# Minibinder mutations against Giardia adenylate kinase

The target was the adenylate kinase/UMP-CMP kinase of Giardia intestinalis.

Target sequence: MKVIVFLLGGPGAGKSTQADLLAKHPKVACVGAGDCLRAEMNRAGSEHAAYIKECIANGVIVDGMITAALLHDFCVTSNKEVIIIDGFPRSVNNYNCFLKIFGETPHIMLTLSCSEETLRNRIRQRILSKSTRIDDNEETLMKRIAIYNSETQEIYRELDRKGMRINVEATNNIEETHQRILNKLALYFE

Starting binder: MEIFDELFYMIALVIFEIYAKNGEYLTPEEFREVVEDIRELMGEDDFDEEMFEKLRDEYEEMVKQR

Predicted starting complex, target first:
């Protein structure tokens, strides 16, 4: 039986960095929804390749049932005991597709967060670094990011109520954050 | 276009709207740097050249409206 972990994180949390670090563990495989779709798009004999290519070309979101099926195929063919699903689900519809295809809930939803102060500093210093004006535009961007994040809040609350959500606040110390994640997942590495 | 590409795209448009409204015109290299910084901030791996060109076209339209 494989352990299924959703790995989710808001802007500035360093989700990709932590996924890469977790993938180095001998019992862990990481799989991203985007990587699955790209691999399927290029796989010889794929019944979905033309559809996926057309979706990408037209800017249309790929059917979540296909994405969930690809993630499931990865999980059943992997020889690893712990599967980290990176960046999925991002909507209630995605989660419902997962439940339908997998027939079970994930064991854990691991959410990475960072403080509002850290996010503001990263936006100011990196994203808006070429701007000479620090004004109400930063607040507008922060509000938009909050709306972006709110689309997953229903899923977070549902899994939190079921005791399946674990949150780790990311710090500037990548290794410290990684160790905190490992400590939270320790029961599954035995 | 990926599951989260619409959300990435919408955030990117807001950021470039900020630059355009402030009269801060990005060189092509600076534009690409900002797109890469947004990609890293959002944790998105699914950026491609078609998305980039679409964002550039939108930014150029924003600049013209200023």
């Amino acid at each position: 039986m494989k352990v299924i972990v959703f790995l989710l994180g808001g802007p500035g949390a360093g989700k990709s960095t932590q996924a890469d670090l977790l993938a180095k563990h001998p019992k862990v495989a990481c799989v991203g929804a985007g990587d699955c779709l790209r691999a399927e798009m290029n796989r010889a004999g794929s019944e979905h390749a033309a559809y996926i290519k057309e979706c990408i070309a037209n800017g249309v979101i790929v059917d979540g049932m296909i994405t969930a099926a690809l993630l499931h195929d990865f999980c059943v063919t992997s020889n690893k005991e712990v599967i980290i699903i990176d960046g999925f689900p991002r909507s209630v519809n995605n989660y419902n597709c997962f439940l339908k295809i997998f027939g079970e809930t994930p064991h854990i939803m691991l959410t990475l967060s960072c403080s509002e102060e850290t996010l503001r500093n990263r936006i100011r210093q990196r994203i808006l670094s070429k701007s000479t004006r620090i004004d109400d535009n930063e607040e507008t961007l922060m509000k938009r990011i909050a709306i972006y994040n709110s689309e997953t809040q229903e899923i977070y609350r549902e899994l939190d109520r079921k005791g399946m959500r674990i949150n780790v606040e990311a710090t500037n110390n990548i290794e410290e954050t990684h160790q905190r994640i490992l400590n939270k997942l320790a029961l599954y590495f035995e | 276009m990926e599951i989260f590409d619409e959300l990435f795209y919408m955030i990117a448009l807001v950021i470039f709207e900020i630059y355009a409204k402030n009269g801060e015109y990005l060189t092509p290299e600076e534009f690409r740097e900002v797109v890469e910084d947004i990609r890293e901030l959002m944790g998105e791996d699914d950026f491609d050249e078609e998305m980039f060109e679409k964002l550039r076209d939108e930014y150029e339209e924003m600049v013209k409206q200023r």

All structures and effects on binding described here came from computation, not experiment.

## 1. Positions 19 and 30

According to the model, asparagine in place of Tyr19 with arginine in place of Glu30 likely diminished binding. No reliable pose emerged, and the starting binder remained the running best. Tyr19 had lain against target Leu128, Lys130 and Ser131 and hydrogen-bonded to the nearby backbone, while Glu30 had rested on target Lys130. Asparagine may have been too short, and arginine may have repelled the lysine.

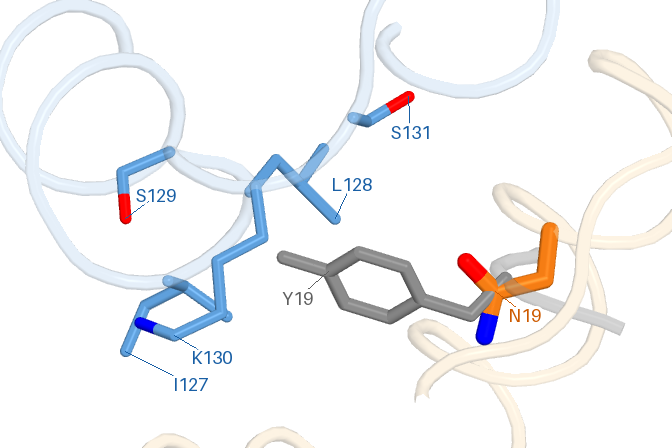
Asparagine in place of Tyr19, laid onto the earlier pose near target Ile127 to Ser131, with the old side chain gray, the new one orange and target residues blue. Dashes in these pictures mark polar contacts in a single prediction; the description keeps to bonds found in a majority of the models.

## 2. Positions 5 and 7

The variant with asparagine in place of Asp5 and phenylalanine in place of Leu7 was predicted to bind more strongly, and became the running best. Leu7, on the first helix, had reached target Tyr148; the broader ring also covered target Arg144 and Ile145, plausibly filling that surface better. Asn5 only grazed target Arg90, which formed a salt bridge with binder Glu44.

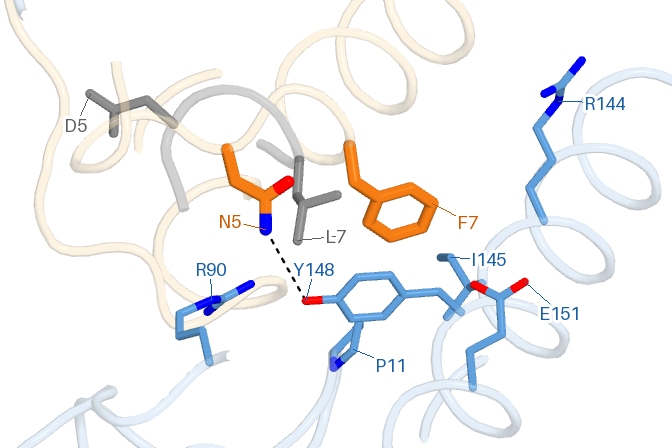
Phenylalanine in place of Leu7 and asparagine in place of Asp5, with target Arg90, Arg144, Ile145 and Tyr148.

## 3. Positions 2 and 4

With serine in place of Glu2 and tyrosine in place of Phe4, predicted binding stayed about level, and neither was kept. Glu2 had leaned on target Ile61, whereas serine just brushed target Gly59. Neither ring at position 4 made a lasting contact.

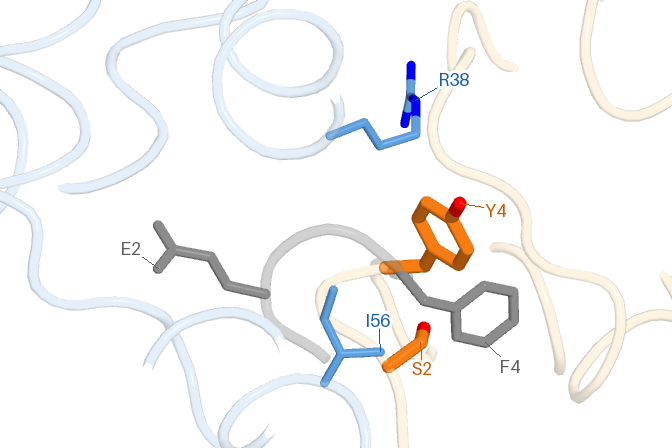
Serine in place of Glu2 and tyrosine in place of Phe4 near target Arg38 and Ile56, with the old binder laid onto the new pose.

## 4. Positions 18 and 24

When valine was put in place of Ile18 and methionine in place of Glu24, expected binding went down, and the pair was dropped. Ile18 had sat against target Leu128 and Asn137, and Glu24, in a binder loop, against target Thr132. The variant could not be placed confidently, leaving shorter reach and lost polarity as possible causes.

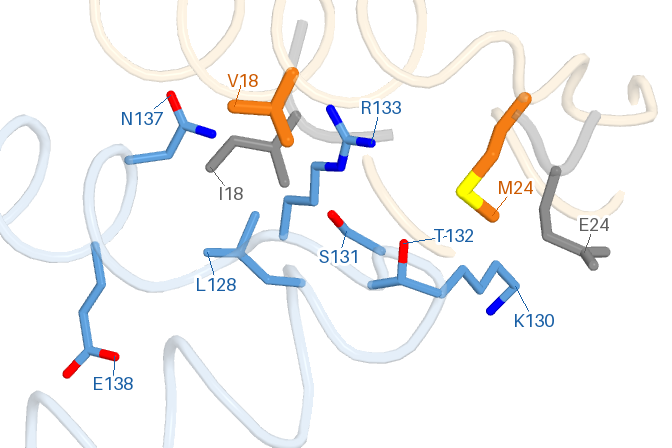
Valine in place of Ile18 and methionine in place of Glu24, with target Leu128, Thr132 and Asn137.

## 5. Positions 2 and 3

The model suggested that isoleucine in place of Glu2 and serine in place of Ile3 had little effect on binding, so the running best stood. The old residues' packing on target Ile61 and Ile56 gave way to glancing contacts. Binder Met1 settled against target Tyr148, Glu151 and Ile155, perhaps compensating.

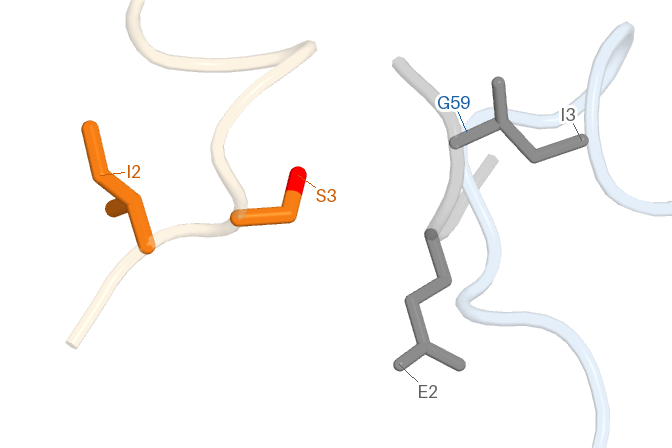
Serine in place of Ile3 and isoleucine in place of Glu2 near target Gly59, with the old binder laid onto the new pose.

## 6. Positions 40 and 41

A variant with aspartate in place of Glu40 and isoleucine in place of Leu41 was computed to bind about as strongly as the running best, and was not adopted. On the second helix, the shorter acid preserved the salt bridge to target Arg126. Isoleucine kept the backbone hydrogen bond to target Gly12 and the packing on Ile127, while trading target Leu119 and Ile123 for Arg122 and Arg126. Conserved charge and hydrophobicity apparently sufficed.

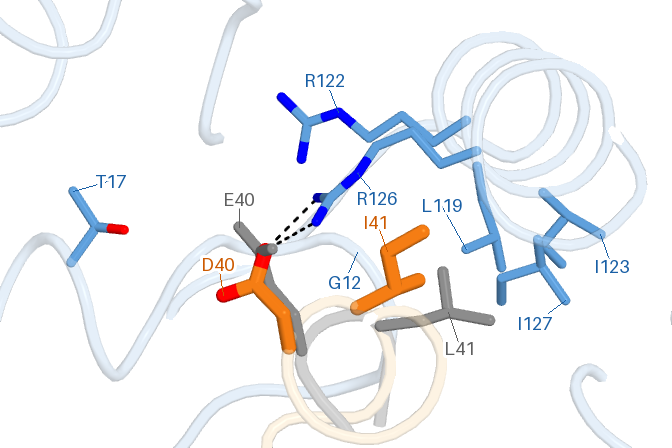
Isoleucine in place of Leu41 and aspartate in place of Glu40, with target Gly12, Arg122, Arg126 and Ile127.

## 7. Positions 21, 34 and 38

With alanine in place of both Lys21 and Val34, and glycine in place of Ile38, modelled binding deteriorated sharply, and all were discarded. There was no dependable pose. Lys21 and Val34 had only skimmed the target, but Ile38 had packed against target Ile127. Glycine offers no side chain and tends to destabilize helices, making it a plausible, though unisolated, cause.

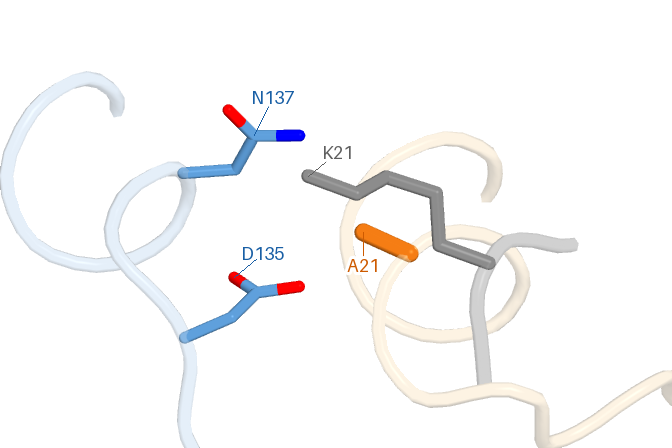
Alanine in place of Lys21, laid onto the earlier pose near target Asp135 and Asn137.

## 8. Positions 1 and 41

With asparagine in place of Met1 and glutamine in place of Leu41, predicted binding fell steeply, and the running best was retained. The variant's placement was uncertain. Met1 had held no stable contact, whereas Leu41 had nestled among target Leu119, Ile123 and Ile127. Given the earlier tolerance of isoleucine, this greasy patch probably disfavored a polar amide.

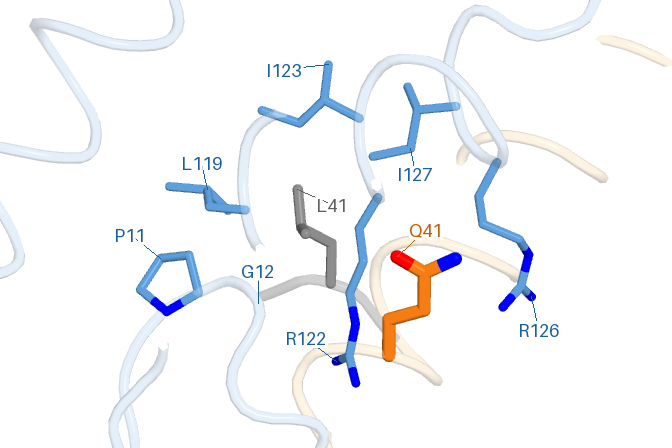
Glutamine in place of Leu41, laid onto the earlier pose near target Leu119, Ile123 and Ile127.

## 9. Positions 2, 10 and 14

By the model's account, serine in place of Glu2, aspartate in place of Met10 and isoleucine in place of Val14 likely enhanced binding, giving a new running best. Ser2 exchanged packing on target Ile61 for a hydrogen bond to the Gly59 backbone. Asp10 formed a salt bridge with target Arg144, which methionine had merely leaned on, and Ile14 extended from target Leu141 to that same arginine. Engaging both its charge and its hydrocarbon stem may have helped.

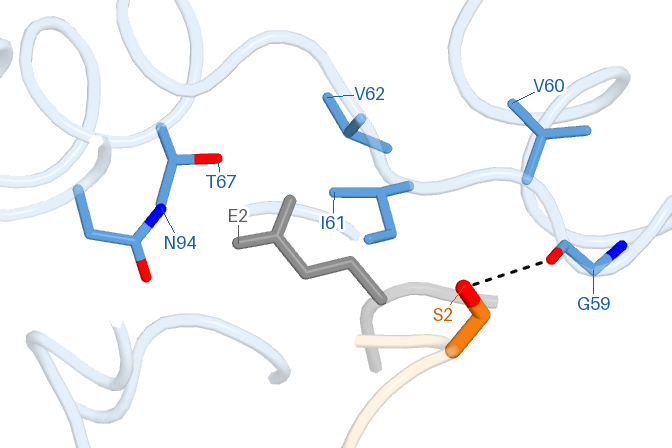
Serine in place of Glu2, with target Gly59, Val60 and Ile61.

## 10. Positions 37 and 43

The variant carrying alanine in place of Asp37 and aspartate in place of Gly43 was expected to bind more strongly, and was carried forward. Asp37 had grazed target Arg126 and Ile127; alanine packed on the isoleucine, a better chemical match. In the following loop, Asp43 turned a faint contact with target Lys15 into a salt bridge, though it also approached the like-charged target Asp86.

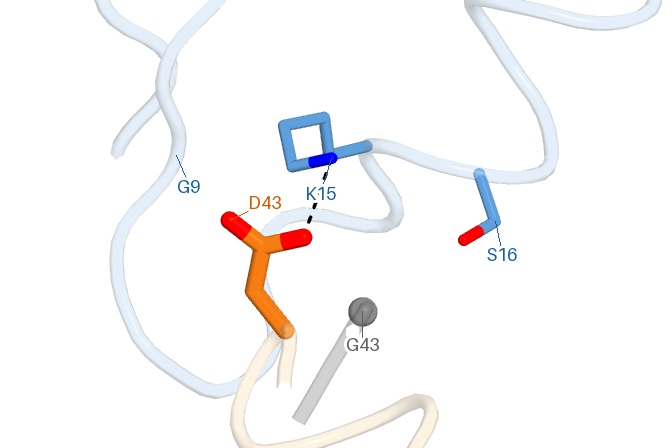
Aspartate in place of Gly43, with target Gly9, Lys15 and Ser16.

## 11. Positions 22, 33 and 44

For valine in place of Asn22, leucine in place of Glu33 and asparagine in place of Glu44, computed binding worsened greatly, and the set was rejected. Asn22's hydrogen bond to target Ser131 and Glu33's salt bridge to target Lys130 vanished, as nonpolar replacements could make neither. Binder Tyr19 and Glu24 also lost hydrogen bonds to this target loop, suggesting an interdependent network. Position 44 had no steady partner either way.

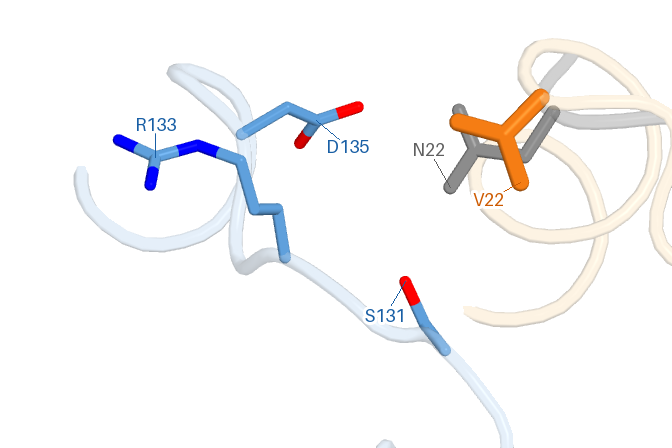
Valine in place of Asn22, with target Ser131, Arg133 and Asp135.

## 12. Positions 17 and 50

With serine in place of Glu17 and glycine in place of Glu50, expected binding stayed roughly flat, and the running best held. Glu17 had scarcely reached target Asn137, and Glu50, on the third helix, had no regular partner. Neither replacement engaged the target, consistent with peripheral positions.

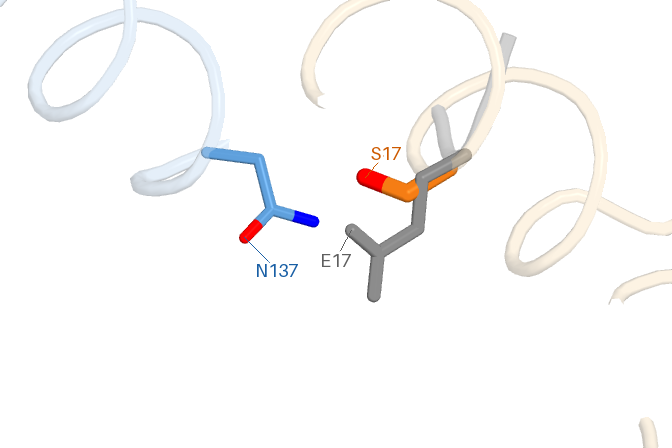
Serine in place of Glu17, with target Asn137.

## 13. Positions 4, 35 and 42

The model indicated that tyrosine in place of Phe4, isoleucine in place of Val35 and phenylalanine in place of Met42 likely strengthened binding, and all were kept. Unlike in step 3, Phe4 already lay against target Arg90 and Tyr148. Tyrosine added packing on target Ile61 and a hydrogen bond to the Arg90 backbone. Phe42 spread from target Pro11 to Ile123 and Ile145, while position 35 stayed out of contact. The rings may have outweighed the loss of binder Asp43's salt bridge.

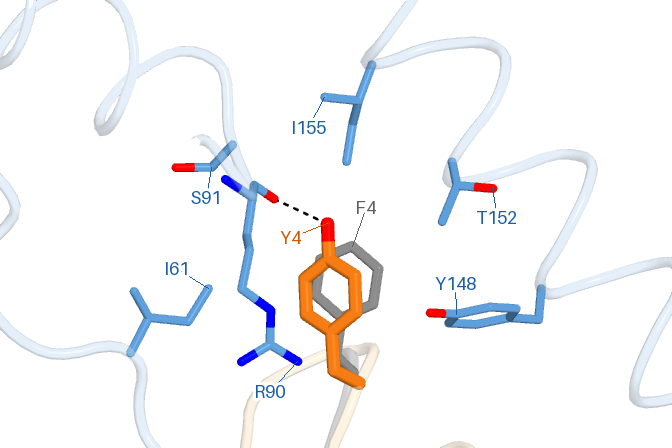
Tyrosine in place of Phe4, with target Ile61, Arg90 and Tyr148.

## 14. Positions 6, 15 and 21

The variant with arginine in place of Glu6, valine in place of Ile15 and glutamate in place of Lys21 was predicted to bind less strongly, and was set aside. Val15 retained the contacts with target Ile127 and Leu141, and Glu21 gained a hydrogen bond to target Asn137, although binder Phe42 left target Ile123. Position 6 only brushed target Arg144 before and after, but arginine there may have brought charge repulsion.

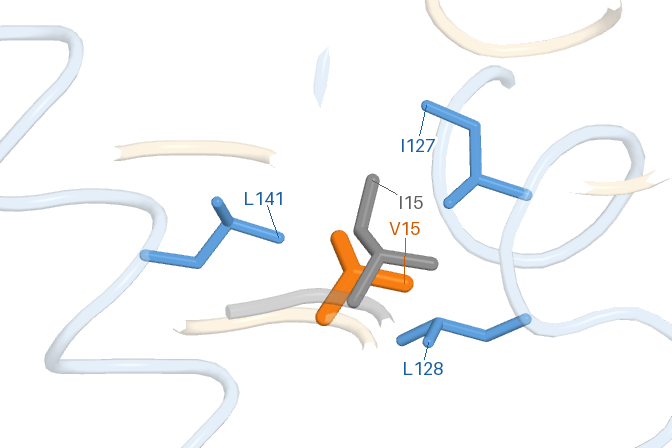
Valine in place of Ile15, with target Ile127, Leu128 and Leu141.

## 15. Positions 18, 22 and 24

With valine in place of Ile18, glutamine in place of Asn22 and asparagine in place of Glu24, modelled binding declined, and none was retained. Val18 kept the same partners, and Gln22 still hydrogen-bonded to target Ser131. Asn24, however, lost the glutamate's hydrogen bonds to target Ser131 and Thr132. That was the clearest local loss, although step 4 had also changed positions 18 and 24 together, so their effects remained entangled.

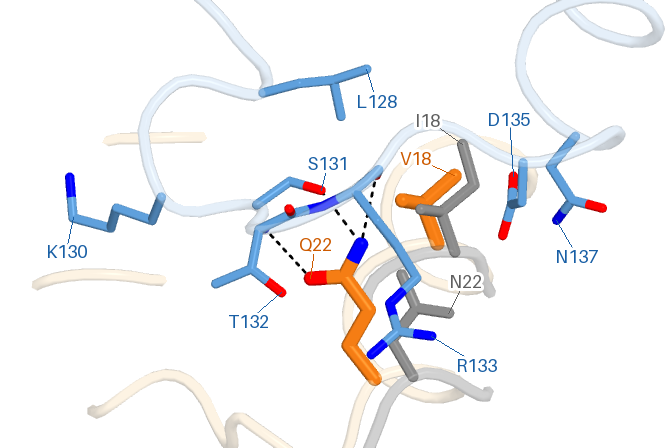
Valine in place of Ile18 and glutamine in place of Asn22, with target Leu128, Ser131, Thr132 and Asn137.

## 16. Positions 20 and 21

Putting valine in place of Ala20 and glutamate in place of Lys21 lowered predicted binding, so the running best stayed. Position 20 remained off the interface and position 21 still only grazed target Asn137. Farther away, binder Ser2 and Tyr4 lost hydrogen bonds to the target backbone, which the local contacts did not explain.

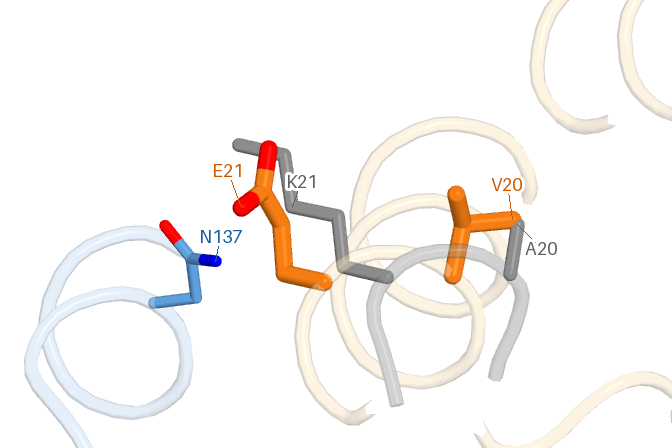
Glutamate in place of Lys21 and valine in place of Ala20, with target Asn137.

## 17. Positions 15, 21 and 44

In the model, valine in place of Ile15, glutamate in place of Lys21 and phenylalanine in place of Glu44 likely improved binding, making this the running best. Val15 again held target Ile127 and Leu141, and Glu21 hydrogen-bonded to target Asn137 despite the nearby negative Asp135. Binder Phe42 shifted from target Ile123 to Ile127. The difference from step 14 lay in keeping Glu6 and adding Phe44. Since Phe44 made no lasting contact, the contacts left the gain largely unexplained.

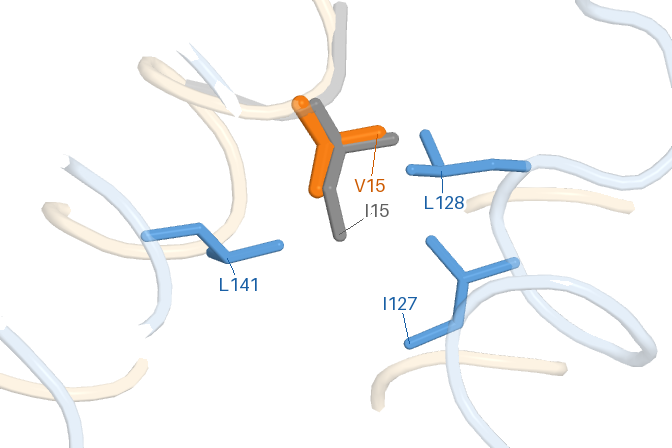
Valine in place of Ile15, shown with target Ile127, Leu128 and Leu141.

## 18. Positions 6 and 40

The variant with arginine in place of Glu6 and aspartate in place of Glu40 was computed to bind more weakly, and was not kept. Position 6 still skimmed target Arg144, neither acid at position 40 had a steady partner, and binder Tyr4 lost its packing on target Ile61. Asp40 had been tolerated in step 6, while both Arg6 variants fared worse, hinting again at repulsion.

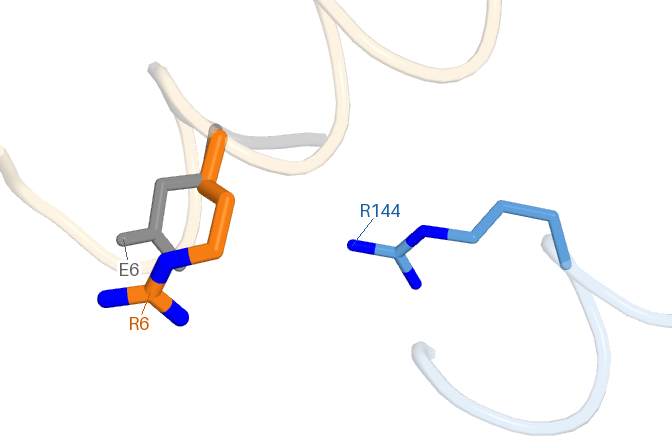
Arginine in place of Glu6, with target Arg144.

## What the predictions favored

The best design overall came from step 17 and combined the mutations of steps 2, 9, 10, 13 and 17. It had a confidently modelled interface and was predicted to bind far better than the starting binder.

Final binder: MSIYNEFFYDIALIVFEIYAENGEYLTPEEFREVIEAIRELFDFDDFDEEMFEKLRDEYEEMVKQR

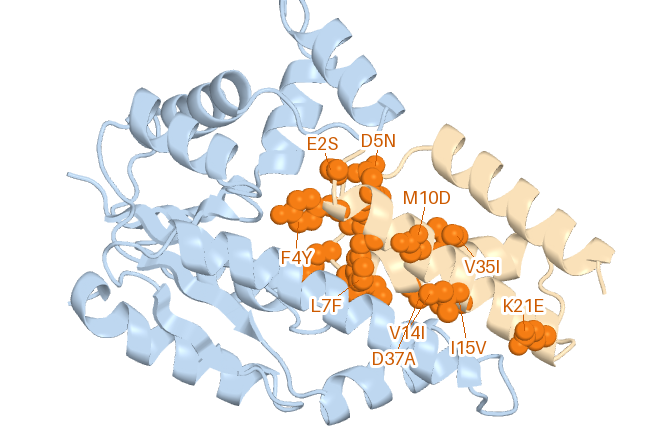
The whole final complex, with the target pale blue, the binder pale orange and side chains that differ from the start as orange spheres.

The predictions favored a hydrophobic center, with binder Ile11, Ile14, Val15, Ile18, Ala37, Ile38 and Leu41 covering the target surface around Ile123, Ile127, Leu128, Leu141 and Ile145. Aromatic rings suited binder positions 4, 7 and 42, against target Arg90, Tyr148, Pro11 and Ile145. Because mutations came in groups, these preferences remained inferences.

Around that center, the favored side chains were polar. Binder Tyr19, Asn22 and Glu24 hydrogen-bonded to the target loop from Lys130 to Arg133, and Ser2 met the backbone of target Gly59. Acids suited binder positions 10, 33 and 43, facing target Arg144, Lys130 and Lys15, respectively.

The predictions argued against stripping that loop of its polar partners, shortening binder Tyr19, or placing glycine at position 38 or a polar residue at 41. More tentatively, they disfavored positive charge at binder positions 6 and 30, beside the target's own basic side chains.